# Side-chain swaps in a minibinder against chorismate mutase

The target is chorismate mutase from Halarsenatibacteraceae.

Target sequence: MLAIRGATTIKEDNKESVQNAVRELIKEIWSSNTINESEVISITFSTTSDIKSYYPAKAFRDLGYDRIPLFSSLEPEITGALDHTIRLLIYLERPNSRDVKHIYLNEAANLRPDLID

Starting binder sequence: SSEERAAIVALLEAMGVSPEEIEEFLEFVEEGKAENGAGSVVVEPKSPNRVVVIFIDKDDPNRMVFVTQYRFHR

The predicted pose of the binder on its target:
């Protein structure tokens, strides 16, 4: 079993921004890791408390994924931490993969500058 | 579809991909559609020699059933 971490940020807290951010994050994760939907076991989402407009998990469902178990949580409020952040953790089952690519988009890329290719 | 094929060929020609590699890529797309039960494919440029290949569910145009990158020779 493997795990992929991902994160992104939004500029404004509204439904469209959350939907677009999740769509783009999922597309990048899928393409960078050559994902087949059938390999995905579960996804856990977290948001900073300043995202109140829409659930990222629901934005993921809006892409048509209705089988995959999802869980949502709130990030702890930490002084100086990045705002307007959506994070996810994806559990996968695949027979022969050794390495995964963790994906950090928009302002979240500043959390892991060492992953930028 | 013939429209899908034409769009792919136009993109790859614009990227400078050789006719031989275009044919190899089209075979990859058809095999991938059959293997994944996909109804269509969206191809997006990623870099000068790479594309993102998005295999779309037969019934739900939003549902990406298999996504990969494909690299042309360099």
């Amino acid at each position: 079993m493997l795990a992929i971490r991902g994160a992104t940020t939004i500029k404004e807290d509204n439904k469209e921004s959350v939907q677009n951010a999740v769509r783009e994050l999922i597309k990048e994760i899928w393409s960078s890791n050559t994902i087949n939907e059938s390999e995905v076991i579960s996804i856990t989402f977290s948001t900073t408390s300043d995202i109140k407009s829409y659930y990222p998990a629901k934005a993921f469902r809006d892409l048509g994924y209705d089988r995959i178990p999802l869980f949502s949580s709130l990030e702890p409020e930490i002084t100086g931490a990045l705002d307007h952040t959506i994070r996810l953790l994806i559990y996968l089952e695949r027979p022969n993969s050794r390495d995964v690519k963790h994906i950090y988009l928009n302002e979240a890329a500043n959390l892991r500058p060492d992953l930028i290719d | 579809s013939s429209e899908e094929r034409a769009a792919i060929v136009a993109l790859l020609e614009a990227m400078g991909v050789s006719p031989e590699e275009i044919e190899e890529f089209l075979e990859f797309v058809e095999e991938g559609k059959a293997e994944n039960g996909a109804g269509s494919v969206v191809v997006e440029p990623k870099s000068p020699n790479r594309v993102v290949v998005i295999f779309i569910d037969k019934d739900d145009p939003n549902r990406m059933v298999f996504v990969t990158q494909y690299r042309f020779h360099r």

Every structure and binding outcome here comes from a model, and none is measured.

## Mutant 1

The predicted binding call for Asp60Gln, Met64Ile and Phe66Ser is a gain over the starting binder, the first parent.

On the binder's third strand, Phe66 lies across target Thr34, Ile35 and Asn36. The smaller Ser66 hydrogen-bonds to that asparagine, plausibly a better match for a largely polar loop. In the preceding binder loop, Ile64 keeps methionine's contacts with target Lys27, Trp30 and Tyr65 and adds a hydrogen bond from its backbone to Trp30. Gln60 rests against target Gly64, which aspartate only grazes.

Binder Asn36, Lys46 and Val52 lose their contacts, and no swap can be credited alone. This mutant becomes the parent.

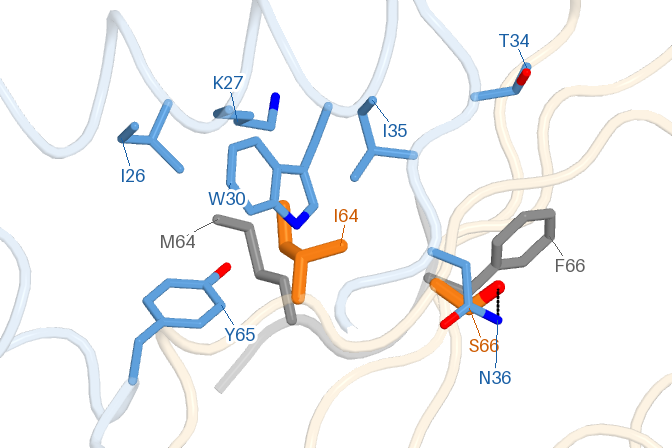
Met64Ile and Phe66Ser near target Lys27, Trp30 and Asn36, with old side chains gray, new ones orange and target residues blue. Only one of the repeated predictions is pictured each time, with dashes for its possible hydrogen bonds; the text counts only contacts that most of the models share.

## Mutant 2

In this binder, Ile54Pro, Gln60Met and Val65Ile are predicted to reduce binding sharply.

In the parent, Ile54 on the second strand skims target Ser31, Gln60 meets target Gly64, and Val65 on the third strand pairs its backbone with target Glu37. The mutant cannot be placed reliably, so its contacts are unknown. Proline lacks a backbone NH and may disrupt the binder's sheet, though the other swaps could contribute. The parent stays.

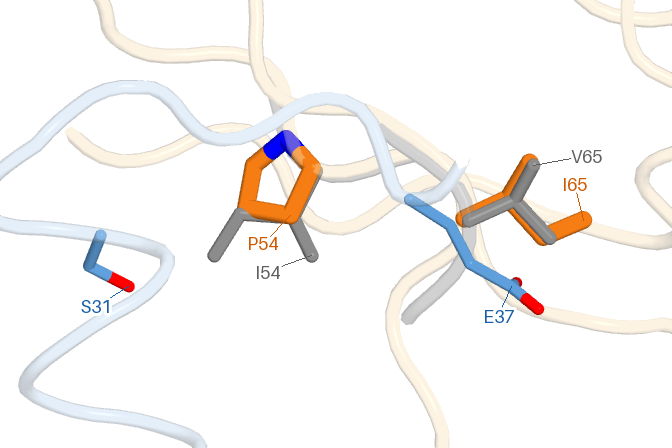
Val65Ile and Ile54Pro laid onto the parent's pose, beside target Ser31 and Glu37.

## Mutant 3

Computationally, the binder carrying Ile64Phe, Val65Gln and Ser66Ala binds very unfavorably compared with the parent.

No dependable complex emerges. A rigid phenyl ring may fit poorly where Ile64 nestles against target Lys27 and Trp30, and Ala66 lacks the hydroxyl that serine offers target Asn36. Glutamine also favors a strand less than valine does, which could unsettle the backbone pairing with target Glu37. None of the swaps is kept.

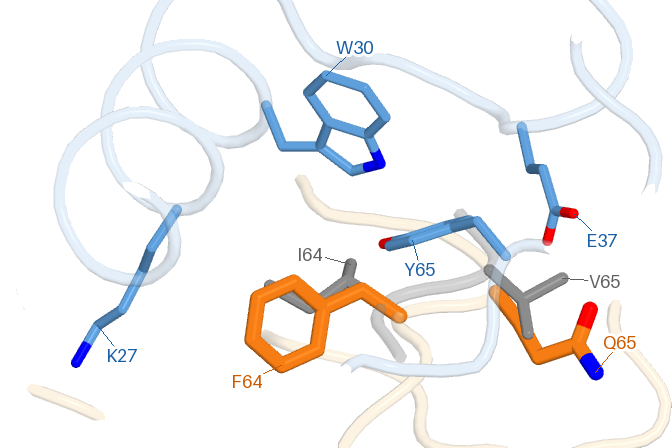
Ile64Phe and Val65Gln with target Lys27, Trp30, Glu37 and Tyr65.

## Mutant 4

Flagging Val65Asp with Gln69Val: predicted to be much looser than the parent.

Both sit on the third strand, where the parent's Val65 bonds to the backbone of target Glu37 and Gln69 leans on target Thr34. The model finds no convincing placement for the mutant. Aspartate is a poor strand former and would bring negative charge close to Glu37, making it a reasonable suspect. The parent is unchanged.

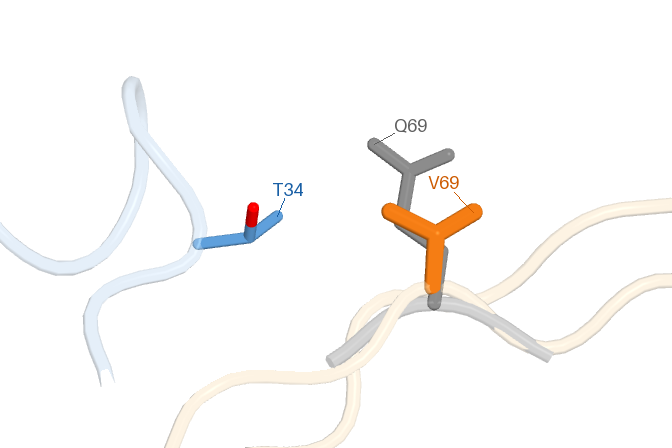
Gln69Val superimposed on the parent's pose, next to target Thr34.

## Mutant 5

Change: Arg63Lys and Gln69Arg. Predicted effect on the binder's hold on the target: far looser.

In the parent's loop, Arg63 forms a salt bridge with target Glu37, pairs its backbone with target Leu63 and lies against target Gly64 and Tyr65. Lysine keeps the charge but lacks the flat guanidinium group, so shape may matter here. Arg69 also adds bulk and charge near target Thr34. With the mutant's position unresolved, the cause stays open, and both swaps are dropped.

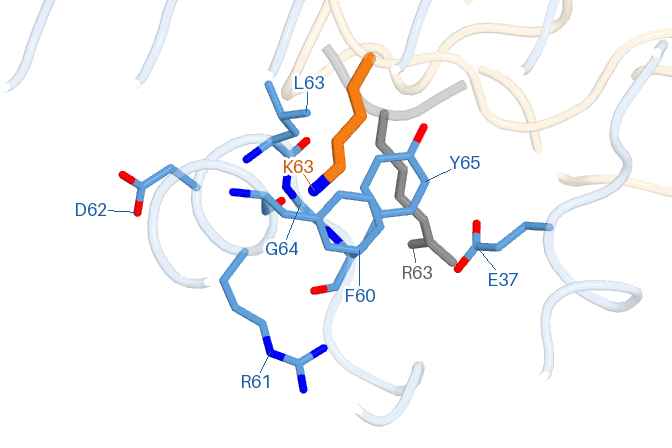
Arg63Lys laid onto the parent's pose, among target Glu37, Leu63, Gly64 and Tyr65.

## Mutant 6

The binder bearing Val65Tyr and Ser66Ile underperforms the parent by a wide margin in predicted binding.

It also docks differently. Binder residue 65 trades its backbone pairing with target Glu37 for one with Tyr104, and touches target Ala109. Residue 66 leaves target Asn36 for Lys101 and Ile103. Losing the serine hydroxyl while adding hydrophobic bulk may make the strand less suited to its original polar partners. The parent stands.

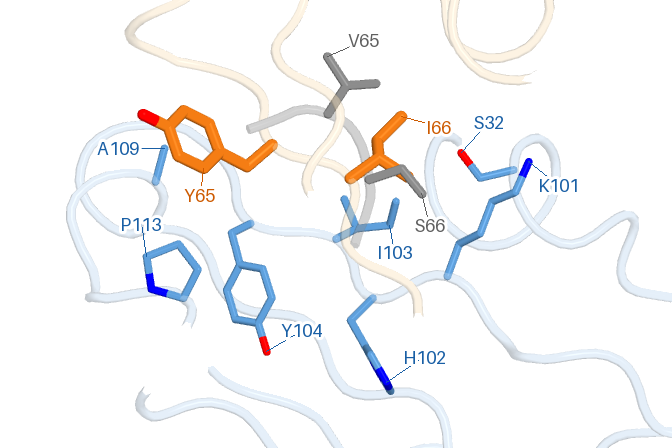
Val65Tyr and Ser66Ile near target Lys101, Ile103, Tyr104 and Ala109, with the parent laid onto the new pose.

## Mutant 7

The computed binding call for Gln60Arg and Arg63Gln is a large loss.

The binder loop still carries an arginine, but now at the position that touches target Gly64 in the parent. Neutral Gln63 cannot reproduce the salt bridge to target Glu37, and Arg60 apparently does not compensate. This is an inference from the parent, since the mutant gives no trustworthy arrangement. Neither swap carries forward.

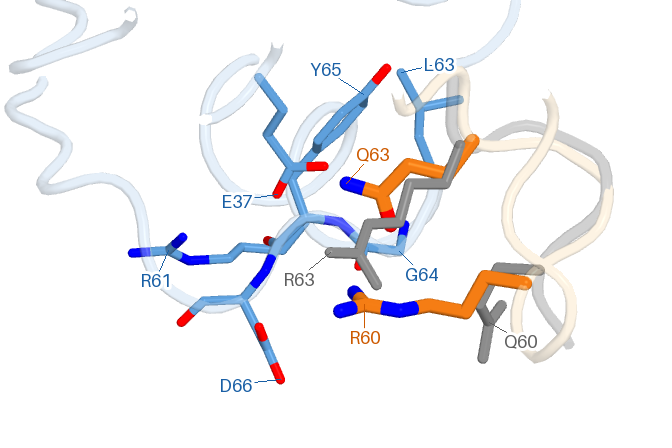
Arg63Gln and Gln60Arg overlaid on the parent's pose, near target Glu37, Gly64 and Tyr65.

## Mutant 8

In this binder, Gly32Gln and Val67Ala boost predicted binding.

On the third strand, Ala67 gives up valine's contact with target Thr34 but still fits against target Trp30 and Ser31 and pairs with the Ile35 backbone. Elsewhere, binder Asn36 regains its hydrogen bond to target Asn36, binder Lys46 regains its salt bridge to target Glu28, and binder Ile54 meets target Lys27.

The smaller side chain may let the sheet seat more closely. Residue 32 has no consistent target contact before or after, but replacing glycine could steady the binder's second helix. Both swaps enter the new parent.

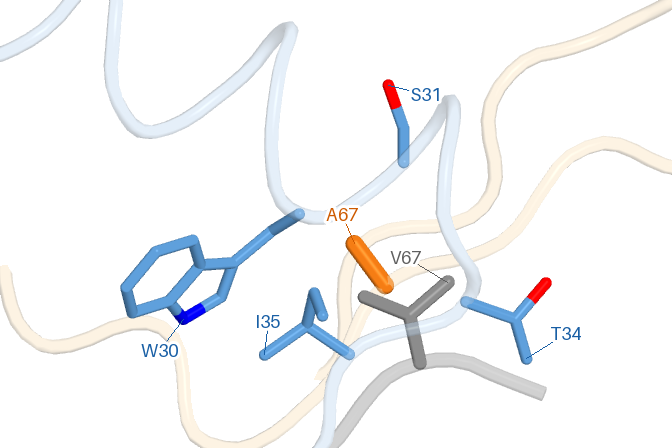
Val67Ala with target Trp30, Ser31, Thr34 and Ile35.

## Mutant 9

Computationally, the binder carrying Asn62Ser, Val65Ala and Thr68Gly binds far less favorably than the parent.

In the loop, Ser62 keeps asparagine's contact with target Leu63 and adds a hydrogen bond to its backbone. The third strand, however, loosens. Ala65 loses the backbone pairing with target Glu37, and Gly68 loses threonine's hydrogen bond and packing with target Thr34. Binder Asn36 and Ser66 also shed hydrogen bonds, and Gln60 leaves target Gly64.

Valine and threonine are β-branched and favor extended backbones, so replacing both may weaken the strand. The parent is retained.

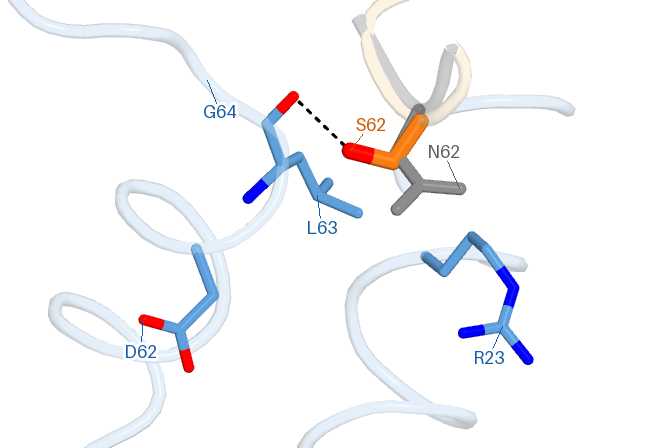
Asn62Ser with target Arg23, Asp62, Leu63 and Gly64.

## Mutant 10

Flagging Glu44Arg with Gln69Asn: expected to bind far more loosely than the parent.

On the parent's first strand, Glu44 forms a salt bridge with target Lys27, so arginine would put like charges together. The parent's Gln69 sits against target Ser31 and bonds to its backbone, and the shorter asparagine may fit less well. Repulsion is a plausible cause, but there is no reliable mutant complex to check. Both swaps are set aside.

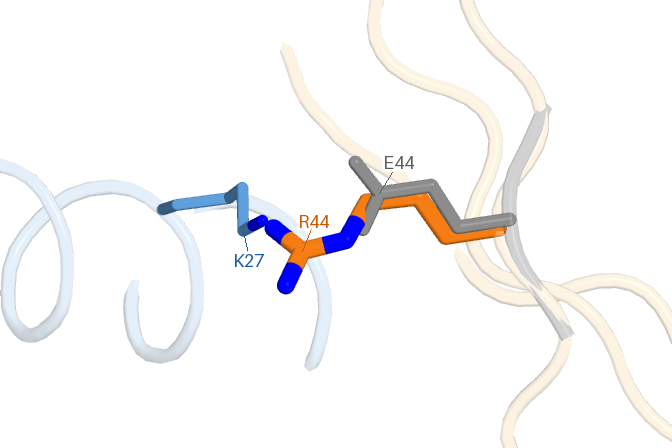
Glu44Arg laid onto the parent's pose, beside target Lys27.

## Mutant 11

Change: Glu44Trp and Lys46Ala. Modelled effect on the binder's hold: much looser.

These first-strand swaps remove the charged partners of target Lys27 and Glu28, and the model no longer settles on a binding mode. Complementary charges probably help align the sheet on the target helix, a job neither tryptophan nor alanine can do. The parent stays.

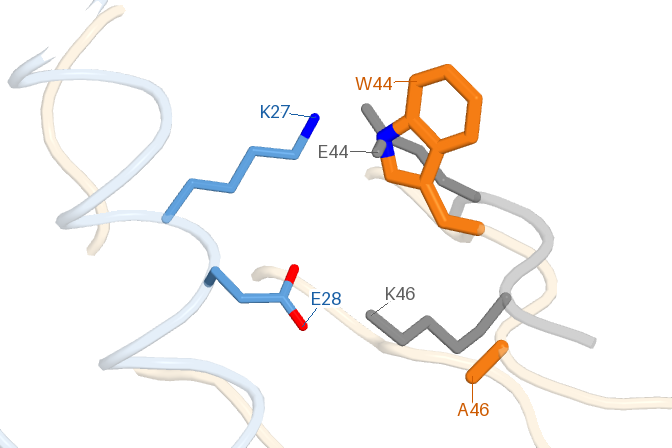
Glu44Trp and Lys46Ala with target Lys27 and Glu28.

## Mutant 12

The binder bearing Ile54Ser and Arg63His outperforms the parent in predicted binding.

His63 replaces arginine's salt bridge to target Glu37 with a hydrogen bond and close packing. It preserves the contacts with target Leu63, Gly64 and Tyr65 and adds a hydrogen bond to the Gly64 backbone. Binder Val65 now also presses against target Glu37, while binder Gln60 loses its contact. On the second strand, Ser54 only brushes target Lys27, where isoleucine makes fuller contact.

The contacts point to histidine, although the swaps are not tested separately. Like arginine, it offers a flat, hydrogen-bonding group, which may matter more than charge. This mutant becomes the parent.

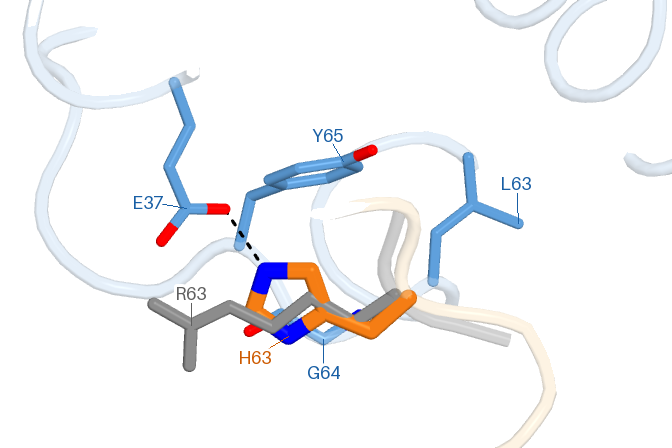
Arg63His with target Glu37, Leu63, Gly64 and Tyr65.

## Mutant 13

The predicted binding call for Ala67Glu and Gln69Ile is a heavy loss.

Glutamate would push a long, charged side chain into the spot where Ala67 meets target Trp30 and Ser31. Ile69 lacks the amide of Gln69, which in this parent contacts target Ser31 and hydrogen-bonds to Ser32. Either could explain why the mutant has no well-defined position on the target. Neither is kept.

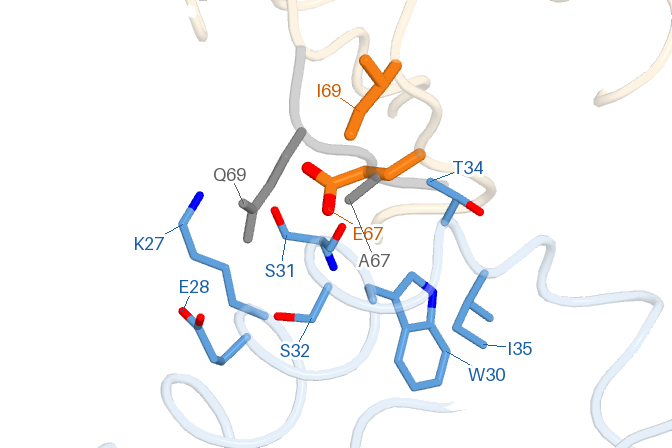
Ala67Glu and Gln69Ile near target Trp30, Ser31, Ser32 and Ile35.

## Mutant 14

In this binder, Asn36Trp and Val52Leu reduce predicted binding.

On the binder's second helix, Trp36 lies against target Asn36 without the hydrogen bond that asparagine makes. On the second strand, Leu52 touches target Ser31 just as valine does. The missing polar bond may account for the decline, with the added hydrophobic bulk gaining little against such polar partners. The parent is unchanged.

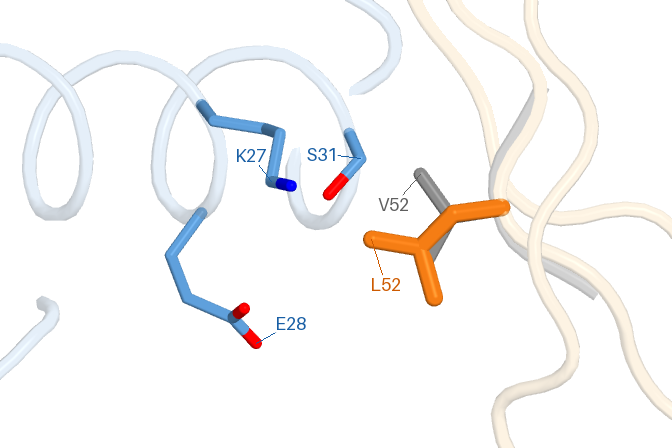
Val52Leu with target Lys27, Glu28 and Ser31.

## Mutant 15

Computationally, the binder carrying His63Ser, Ile64Leu and Ser66Trp binds much less favorably than the parent.

Ser63 stays against target Leu63, Gly64 and Tyr65 but no longer reaches Glu37 or bonds to the Gly64 backbone. Binder Val65 also loses its packing against target Glu37. Trp66 covers target Thr34 and Asn36 but forfeits the hydrogen bond that Ser66 makes to the target's Ile35 backbone in this parent. Leu64 keeps isoleucine's contacts, so positions 63 and 66 are the likelier causes. The parent stands.

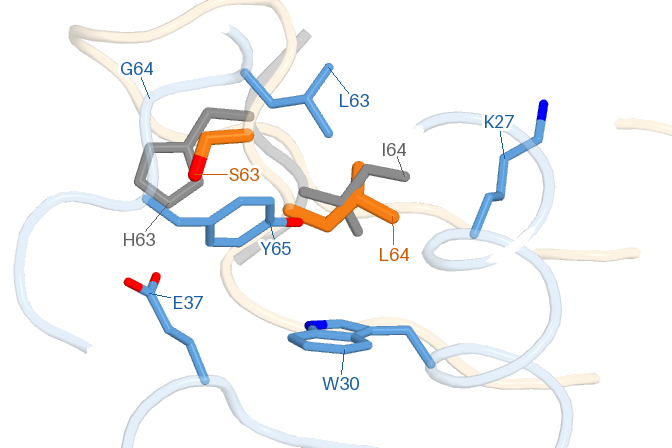
His63Ser and Ile64Leu near target Lys27, Trp30, Glu37 and Tyr65.

## Mutant 16

Flagging Arg50Lys with Ser66Asn: predicted to be looser than the parent.

On the second strand, Arg50 sits near the like charge of target Lys101, whereas Lys50 has no lasting target contact, which does not explain a loss. Asn66 still touches target Asn36 but drops the hydrogen bond to the target's Ile35 backbone. Serine's short reach may be what suits this spot. Both swaps are dropped.

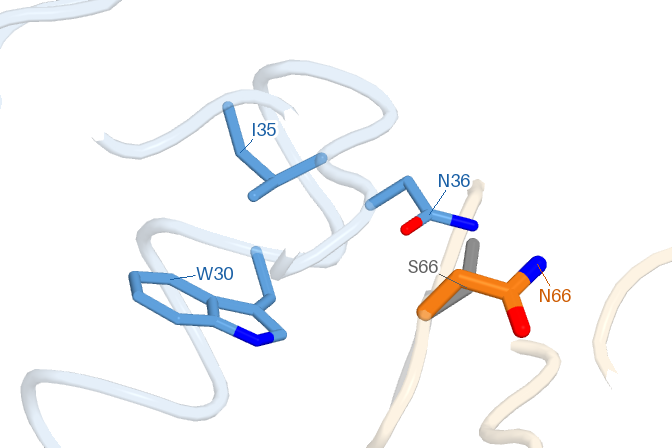
Ser66Asn with target Trp30, Ile35 and Asn36.

## The final design

Mutant 12 is the best overall, with predicted binding far better than the starting binder's and a confidently modelled interface. It carries Gly32Gln, Ile54Ser, Asp60Gln, Arg63His, Met64Ile, Phe66Ser and Val67Ala.

Final binder sequence: SSEERAAIVALLEAMGVSPEEIEEFLEFVEEQKAENGAGSVVVEPKSPNRVVVSFIDKDQPNHIVSATQYRFHR

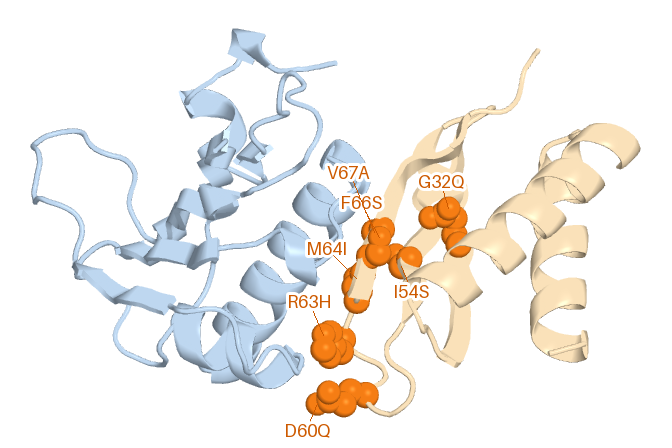
The whole final complex, with the target pale blue, the binder pale orange and side chains that differ from the start as orange spheres.

## What this target wants from a binder

The predictions favor an interface carried by binder residues 62–69, a loop and strand whose backbone pairs with target Leu63, Glu37, Ile35 and Ser31. Every mutant combines swaps, so preferences at single positions are inferences.

In the loop, they favor a flat, hydrogen-bonding side chain at 63, such as histidine, bridging target Glu37 and Gly64. Position 64 suits an aliphatic residue such as isoleucine against target Lys27 and Trp30.

Along the strand, they favor valine at 65, a small hydroxyl at 66 beside target Ile35 and Asn36, and a small nonpolar residue at 67. Binder Thr68 and Gln69 supply hydrogen bonds to target Thr34 and Ser32. Around this core, binder Glu44 and Lys46 complement target Lys27 and Glu28, and binder Asn36 gives target Asn36 a polar partner.

The predictions argue against reversing or removing those paired charges, putting proline or glycine in the strands, placing acidic residues at 65 or 67, and trading the small hydrogen-bonding side chains at binder positions 36 and 66 for hydrophobic bulk.